Target, a type II toxin-antitoxin system HicA family toxin from Bradyrhizobium: MRKLVREVVTFVRNAGGSDVWVSQGGKHTRINFTDPSGRKSHLLIHRGETVTTRYAAMIRSQLRRKIAP

Starting nanobody binder, numbered sequentially along its chain: QVQLQESGGGLVQPGGSLRLSCAASGFTFSTADMSWVRQAPGEGREWVSDISYESGVKFYADSVKGRFTIARDNVKNTLYLLMDSLKSDDTAVYYCARRAEGGDDIPNPEYDHWGQGTQVTVSS

The two are predicted to dock like this:
């Protein structure tokens, strides 16, 4: 879990996200951030997910949509 | 020898605030990932918050997000937990813990050292 979260935090920061913090509930880990335009946003990771090429691509795609102008 | 000593607990009313401190010695604090974990009477240990040394990212359980703030002071070798809007459900012994290196890929345990704990009691 923490390895995947570290990689997603890196994705967020590389895309221009800031003020990153994480909250964790029973089923999901929520990665909170401020996008480059100053809006609050987040990504959800299902608890117990591992780093795979497919999952990483899905997360990057979600991130692009949330940060898009 | 690694030592972690918590302080700042006490009795507070609901809605009150406390600041917990954890004095660290015997290791390089500035490069350690640190956590707060709590245990209510008759309950298992519940993870509360982490802070990563490398990224500075703060982690919170959903039960405390928006109310608790973790912080670290690498000059004073001290970890903090700022607790606001306290509820009776926050009553517990609060432990400071150092996260074991490489723990993401290890099934158990995540922590290699624990403090003795400090009691927080929230009652009207």
């Amino acid at each position: 879990m923490r390895k995947l979260v570290r990689e997603v935090v890196t994705f967020v920061r590389n895309a221009g996200g800031s003020d990153v913090w994480v909250s964790q509930g029973g089923k999901h880990t929520r990665i909170n951030f401020t996008d480059p335009s100053g809006r609050k946003s987040h990504l959800l990771i299902h608890r117990g997910e591992t780093v795979t090429t497919r999952y990483a691509a899905m997360i990057r795609s979600q991130l692009r949509r949330k940060i898009a102008p | 020898q690694v030592q972690l000593q918590e302080s700042g607990g006490g009795l507070v009313q609901p809605g009150g605030s406390l600041r917990l401190s954890c004095a660290a010695s015997g290791f390089t604090f500035s490069t350690a990932d640190m956590s707060w974990v709590r245990q209510a009477p008759g309950e298992g240990r519940e993870w509360v918050s982490d802070i990563s040394y490398e990224s500075g990212v703060k982690f919170y359980a959903d039960s405390v997000k928006g109310r608790f703030t973790i912080a670290r002071d690498n000059v004073k070798n001290t970890l903090y937990l700022l607790m606001d809007s306290l509820k009776s459900d926050d009553t517990a012994v609060y432990y400071c813990a150092r996260r074991a290196e490489g723990g993401d890929d290890i099934p158990n345990p995540e922590y290699d050292h624990w403090g003795q704990g400090t009691q927080v009691t929230v009652s009207s």

All structures and binding outcomes described here were computed, not measured.

## Step 1: T31K, V57L and K58L

T31K changed a CDR1 residue with no consistent target contact. In CDR2, V57L replaced a valine resting against target V9, and K58L a lysine whose backbone hydrogen-bonded to that of target V22. The variant ranked far worse than the starting design, which remained the current lead. It could not be placed reliably on the target, and no single substitution could be blamed.

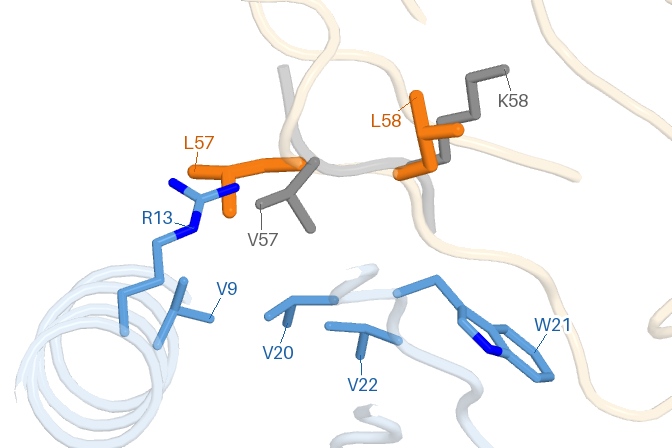
V57L and K58L overlaid on the lead's pose near target V9, R13 and V20 to V22, with old side chains gray, new ones orange and target residues blue. Here and below, any dashes link polar atoms that lie close in one sampled model; the text goes by what most predictions agree on, which may be fewer bonds.

## Step 2: S55D, R99I and E101D

This step combined S55D in CDR2 with R99I and E101D in CDR3. S55 had made a backbone hydrogen bond to target R13, R99 had lain against target R2 despite their like charges, and E101 had no regular partner. Predicted binding was greatly reduced. No dependable complex emerged, and the three effects could not be separated.

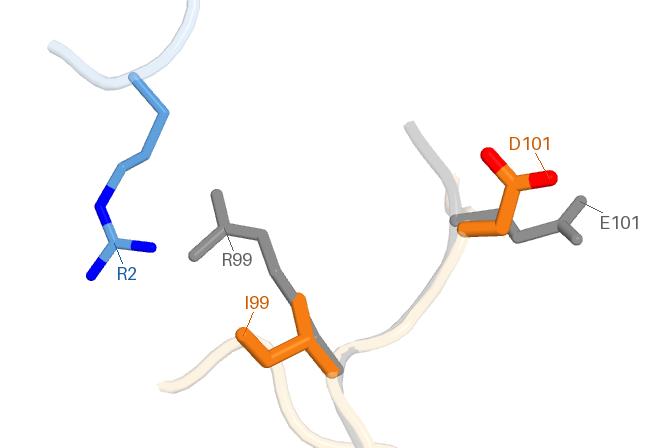
R99I and E101D superimposed on the lead's pose, with target R2.

## Step 3: G102D

G102D put an aspartate in place of a CDR3 glycine that made no lasting contact with the target. The substitution was predicted to weaken binding sharply. The binding mode became uncertain, which the contacts did not explain, although the loop may need glycine's backbone freedom.

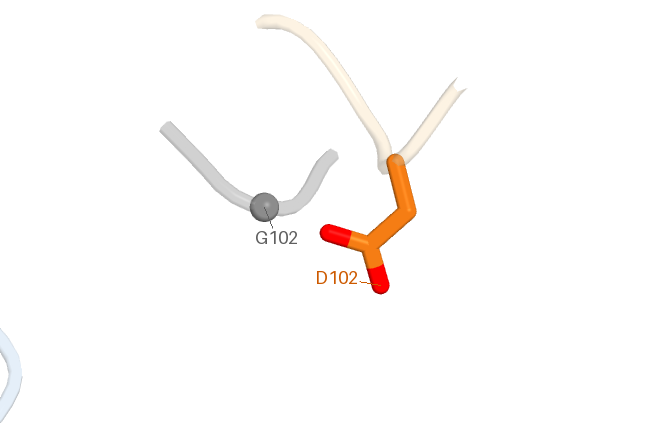
G102D overlaid on the lead's pose, with no target residue near enough to draw.

## Step 4: D50W

Binder D50 in CDR2, which formed a salt bridge with target R2, was replaced by tryptophan. This variant ranked far below the current lead. Its position on the target was unresolved, plausibly because a bulky, neutral ring could neither pair with the arginine's charge nor fit the aspartate's space.

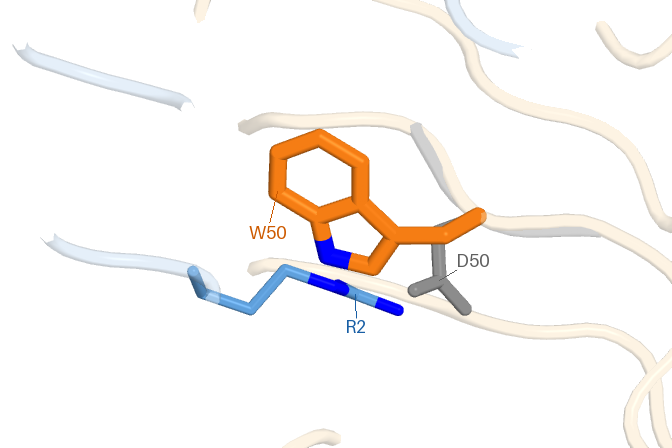
D50W and target R2, with the variant laid onto the lead's pose.

## Step 5: D50N

D50N exchanged the same salt-bridge partner of target R2 for an amide of nearly identical size. The nanobody was predicted to bind much more weakly and had no well-defined placement. Since asparagine and tryptophan both fared poorly, loss of the negative charge was a likelier shared cause than bulk.

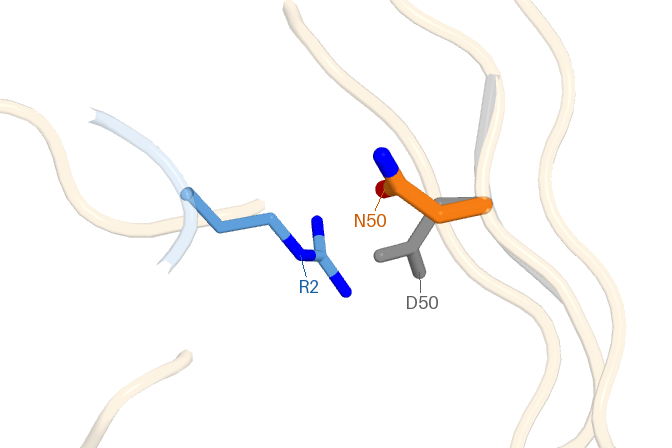
D50N superimposed on the lead's pose beside target R2.

## Step 6: R99K

R99K swapped the CDR3 arginine lying against target R2 for lysine, keeping the positive charge. Predicted binding was greatly reduced, and the model gave no reliable arrangement of the chains. Charge alone apparently could not stand in for arginine, whose flat guanidinium group can stack and donate several hydrogen bonds.

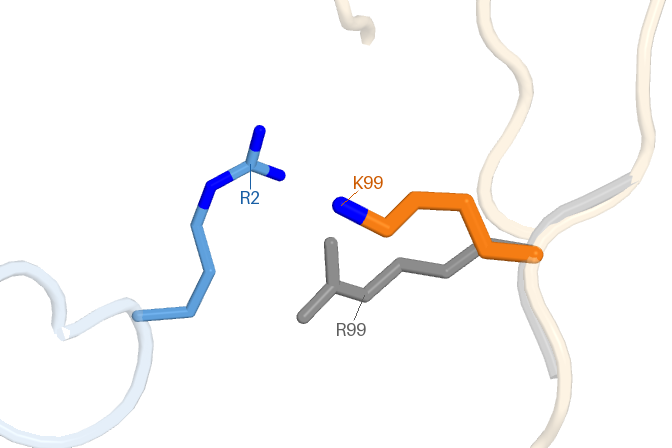
R99K near target R2, shown in the lead's pose.

## Step 7: F59V

F59V shortened a CDR2 side chain that had nestled against target R2, V5 and V22. The variant ranked far worse and could not be positioned with confidence. Valine, although hydrophobic, was probably too small to span the surface covered by the aromatic ring.

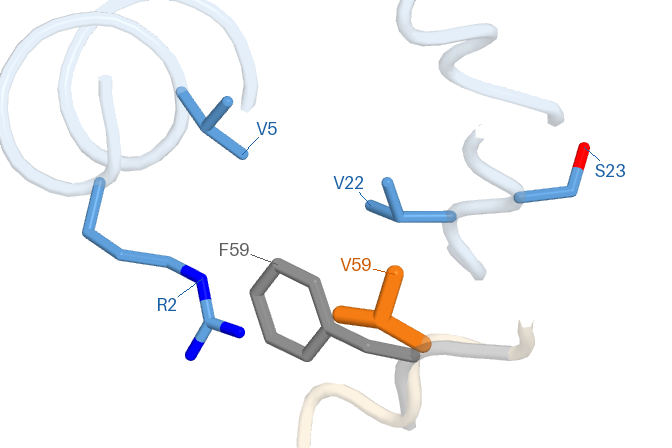
F59V overlaid on the lead's pose, with target R2, V5, V22 and S23.

## Step 8: R99E

R99E reversed the charge of the binder arginine next to target R2. The substitution was predicted to weaken binding severely. A salt bridge might have been expected, but no trustworthy complex was obtained, suggesting that arginine's shape or hydrogen bonding outweighed any repulsion here.

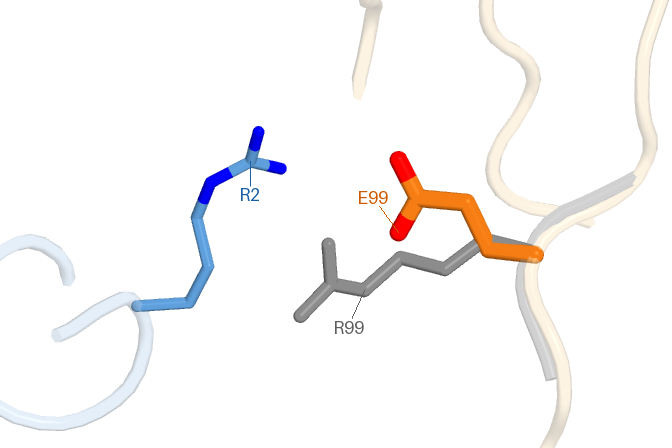
R99E and target R2, with the variant superimposed on the lead's pose.

## Step 9: S55L

S55L introduced leucine at the CDR2 serine that made a backbone hydrogen bond to target R13. Predicted binding was improved, and the variant became the current lead. L55 lay against target R2 and R6, while binder E54 gained a salt bridge with target R6 and binder G56 took up a backbone hydrogen bond to target R13. Leucine probably suited the nonpolar stretches of the arginine side chains and may have helped to seat the loop.

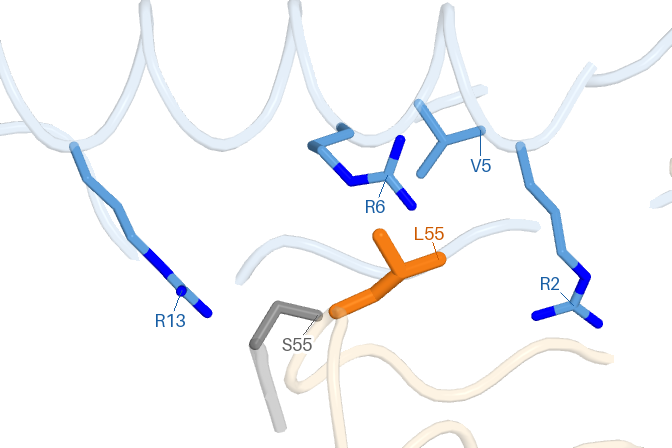
S55L with target R2, V5, R6 and R13.

## Step 10: R99L

In the lead carrying L55, binder R99 still sat near the like charge of target R2, and R99L made it nonpolar. The variant ranked far worse, with no clear binding mode. Positive, negative and hydrophobic replacements had now each fared badly alone, pointing to a role specific to arginine, perhaps in organizing nearby acidic residues of the binder.

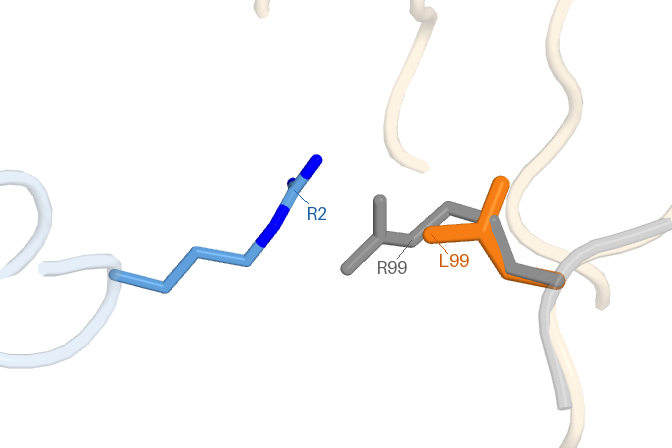
R99L laid onto the lead's pose next to target R2.

## Step 11: S52G

S52G removed the side chain of a CDR2 serine that only grazed target R2. The nanobody was predicted to bind far more weakly, and its placement was uncertain. So slight a contact did not explain the loss; glycine may have loosened the loop.

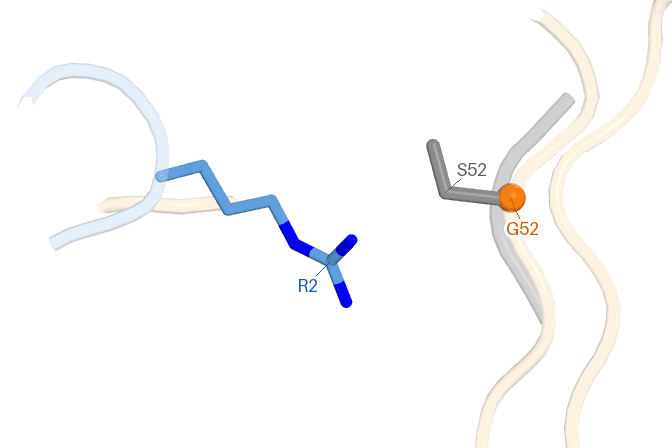
S52G and target R2, shown in the lead's pose.

## Step 12: E54D, D105N and P107E

E54D shortened the CDR2 salt-bridge partner of target R6. In CDR3, D105N neutralized a residue at the edge of target R2 and K3, and P107E replaced a proline touching target Q24 and R47. Together they greatly reduced predicted binding, leaving no reliable complex. Shorter reach at position 54 may have contributed, but it was not tested alone.

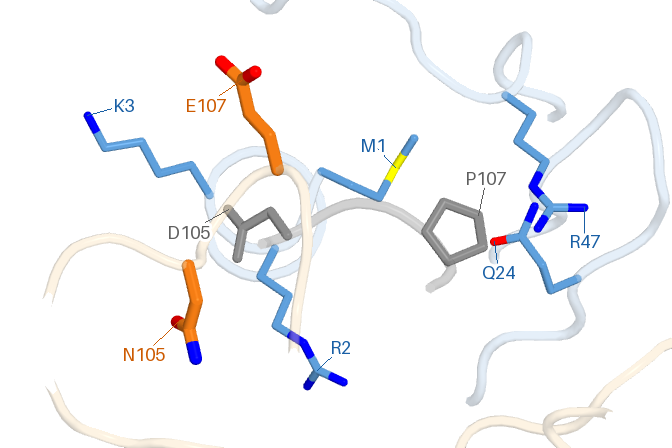
P107E and D105N overlaid on the lead's pose, with target M1, R2, K3, Q24 and R47.

## Step 13: P107E

P107E was next made by itself, removing the proline that rested on target Q24 and R47. The variant ranked worse and was not kept. E107 formed a salt bridge with target R47 and a hydrogen bond to the backbone of target G48, but no longer touched target Q24, and binder G56 lost its bond to target R13. These losses, or the loss of proline's rigidity, may have outweighed the new charge pair in this background.

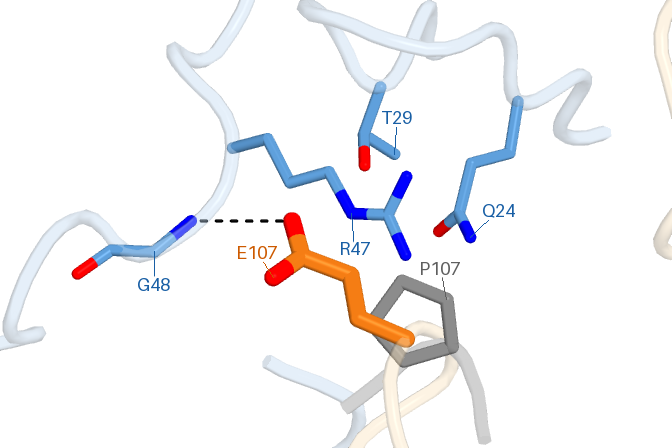
P107E with target Q24, T29, R47 and G48.

## Step 14: D105F

D105F placed an aromatic ring where the CDR3 aspartate had brushed target R2 and K3. It was predicted to weaken binding greatly. The model settled on no convincing complex, possibly because a large hydrophobic group was ill-suited to this charged edge.

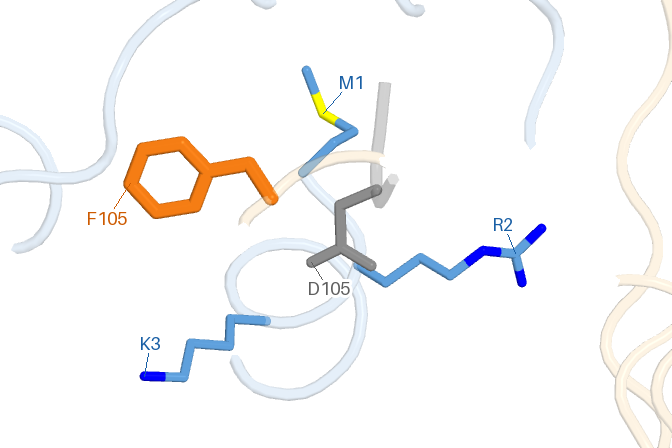
D105F superimposed on the lead's pose near target M1, R2 and K3.

## Step 15: D105Q

D105Q gave the same position, in marginal contact with target R2 and K3, a neutral polar side chain. The variant was predicted to bind more tightly and became the current lead, carrying L55 and Q105. Q105 itself only skimmed target R2. However, binder D104 gained contact with target M1 and hydrogen bonds to the backbone of target R2 and K3, while binder G56 lost its bond to target R13. The benefit seemed indirect, with glutamine letting its neighbor settle against the target's N-terminus.

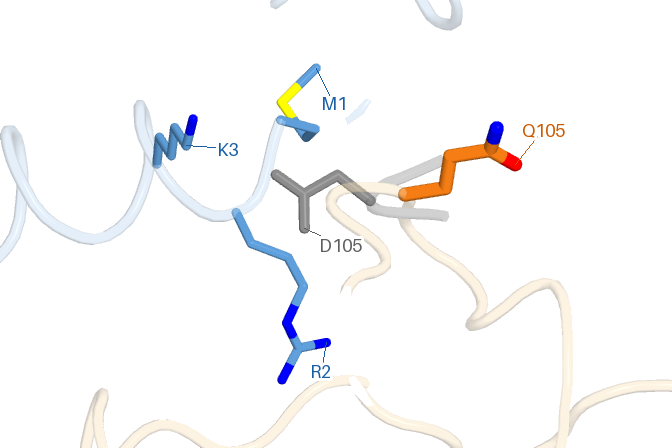
D105Q with target M1, R2 and K3.

## Step 16: D33S, L55I and I106V

D33S replaced a CDR1 aspartate salt-bridged to target R2, L55I reshaped the side chain against target R6, and I106V shortened a CDR3 residue touching target M1, R2 and Q24. The combination ranked far worse and had no dependable placement. Losing an acid beside target R2 would fit the results at binder position 50, but either hydrophobic substitution could also have been responsible.

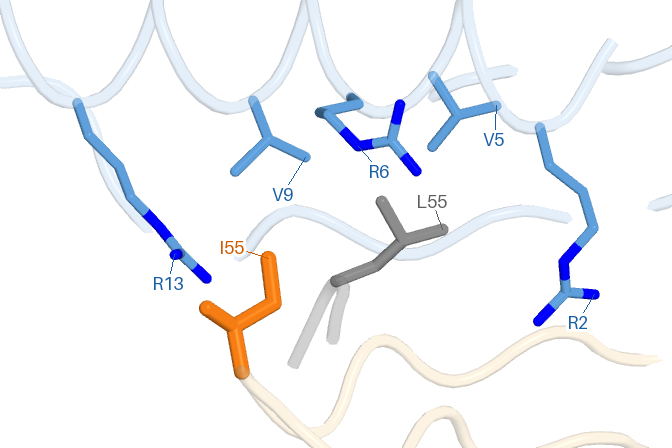
L55I overlaid on the lead's pose, with target R2, V5, R6, V9 and R13.

## Step 17: K58R

K58R kept the positive charge of a CDR2 residue whose backbone paired with that of target V22. Predicted binding was greatly reduced, and the lead was retained. R58 preserved the pairing, but binder D104 lost its main-chain hydrogen bond with target R2. The local contacts did not account for this distant change.

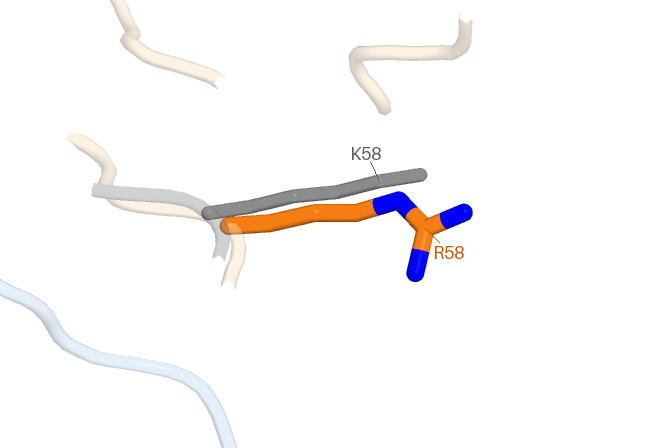
K58R, with no target residue close enough to be shown.

## Step 18: P107R

Binder P107, which in the current lead touched target Q24, was changed to arginine. The nanobody was predicted to bind much more weakly, with no well-supported binding mode. Repulsion from nearby target R47 was a plausible cause, perhaps adding to the cost of removing proline.

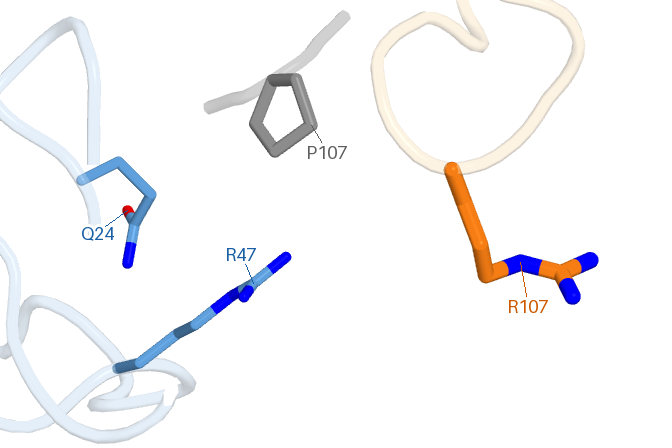
P107R laid onto the lead's pose, with target Q24 and R47.

## Step 19: K58R, G103S and P107E

This step combined K58R, at the backbone pairing with target V22, with G103S, at a CDR3 glycine lightly touching target R2, and P107E, at the proline against target Q24. The variant ranked better and became the current lead. R58 and S103 kept their predecessors' contacts, while E107 both retained target Q24 and formed a salt bridge with target R47. Binder V57 and I106 picked up contacts with target V9 and T29, respectively, and binder K65 no longer sat near the like charge of target R30.

K58R alone had ranked far worse, and P107E alone had ranked worse in an earlier lead, so their effects probably depended on the surrounding sequence. G103S was never isolated, and no single substitution could be credited.

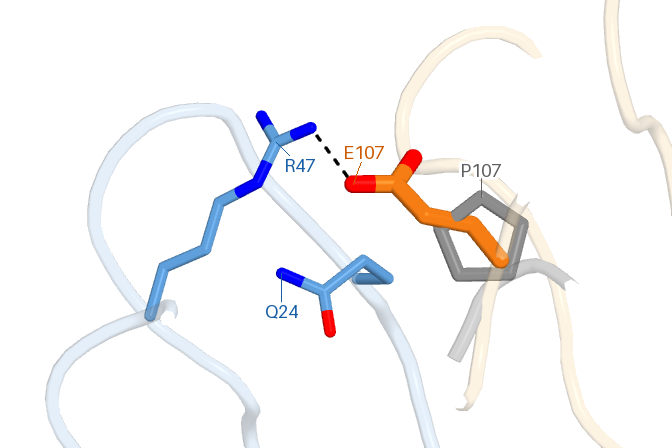
P107E with target Q24 and R47.

## The best design and what the predictions favored

The best design carried S55L, K58R, G103S, D105Q and P107E. It ranked far better than the starting nanobody, and its interface was predicted with confidence.

Final sequence: QVQLQESGGGLVQPGGSLRLSCAASGFTFSTADMSWVRQAPGEGREWVSDISYELGVRFYADSVKGRFTIARDNVKNTLYLLMDSLKSDDTAVYYCARRAEGSDQIENPEYDHWGQGTQVTVSS

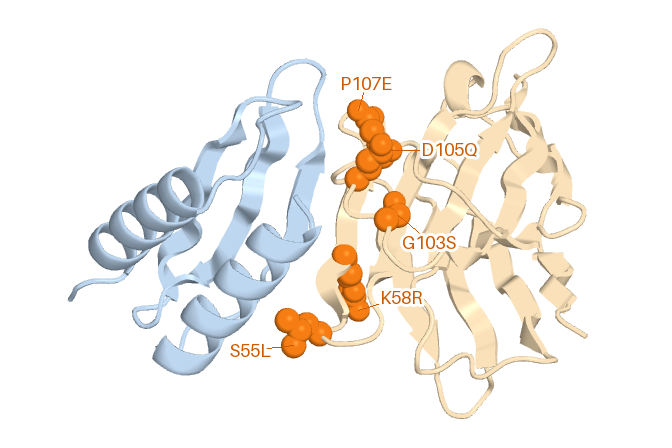
The whole final complex, with the target pale blue, the binder pale orange and side chains that differ from the start as orange spheres.

The predictions favored a binder that met this target's arginines with acidic side chains: D33 and D50 for target R2, E54 for target R6 and, in the final combination, E107 for target R47. The evidence was clearest at position 50, where even asparagine was costly. Charge matching had limits, however, since binder R99 was preferred to every replacement tried despite lying beside target R2.

They also favored substantial hydrophobic side chains along the target's N-terminal helix, with phenylalanine at 59 covering target R2, V5 and the adjacent strand's V22, and leucine at 55 against target R6 and V9, supported by V57. Binder R58, Y60 and D62 paired through their backbones with the target strand at V22 and Q24, while binder W47 and I106 rested against target Q24. Binder D104 held the target's N-terminal backbone, an arrangement favored by glutamine at 105.

The predictions argued against neutralizing binder position 50, shrinking 59 or replacing the arginine at 99, and against glycine at 52, aspartate at 102, phenylalanine at 105 and arginine at 107. K58R and P107E were favored only together with G103S, in a design already carrying L55 and Q105.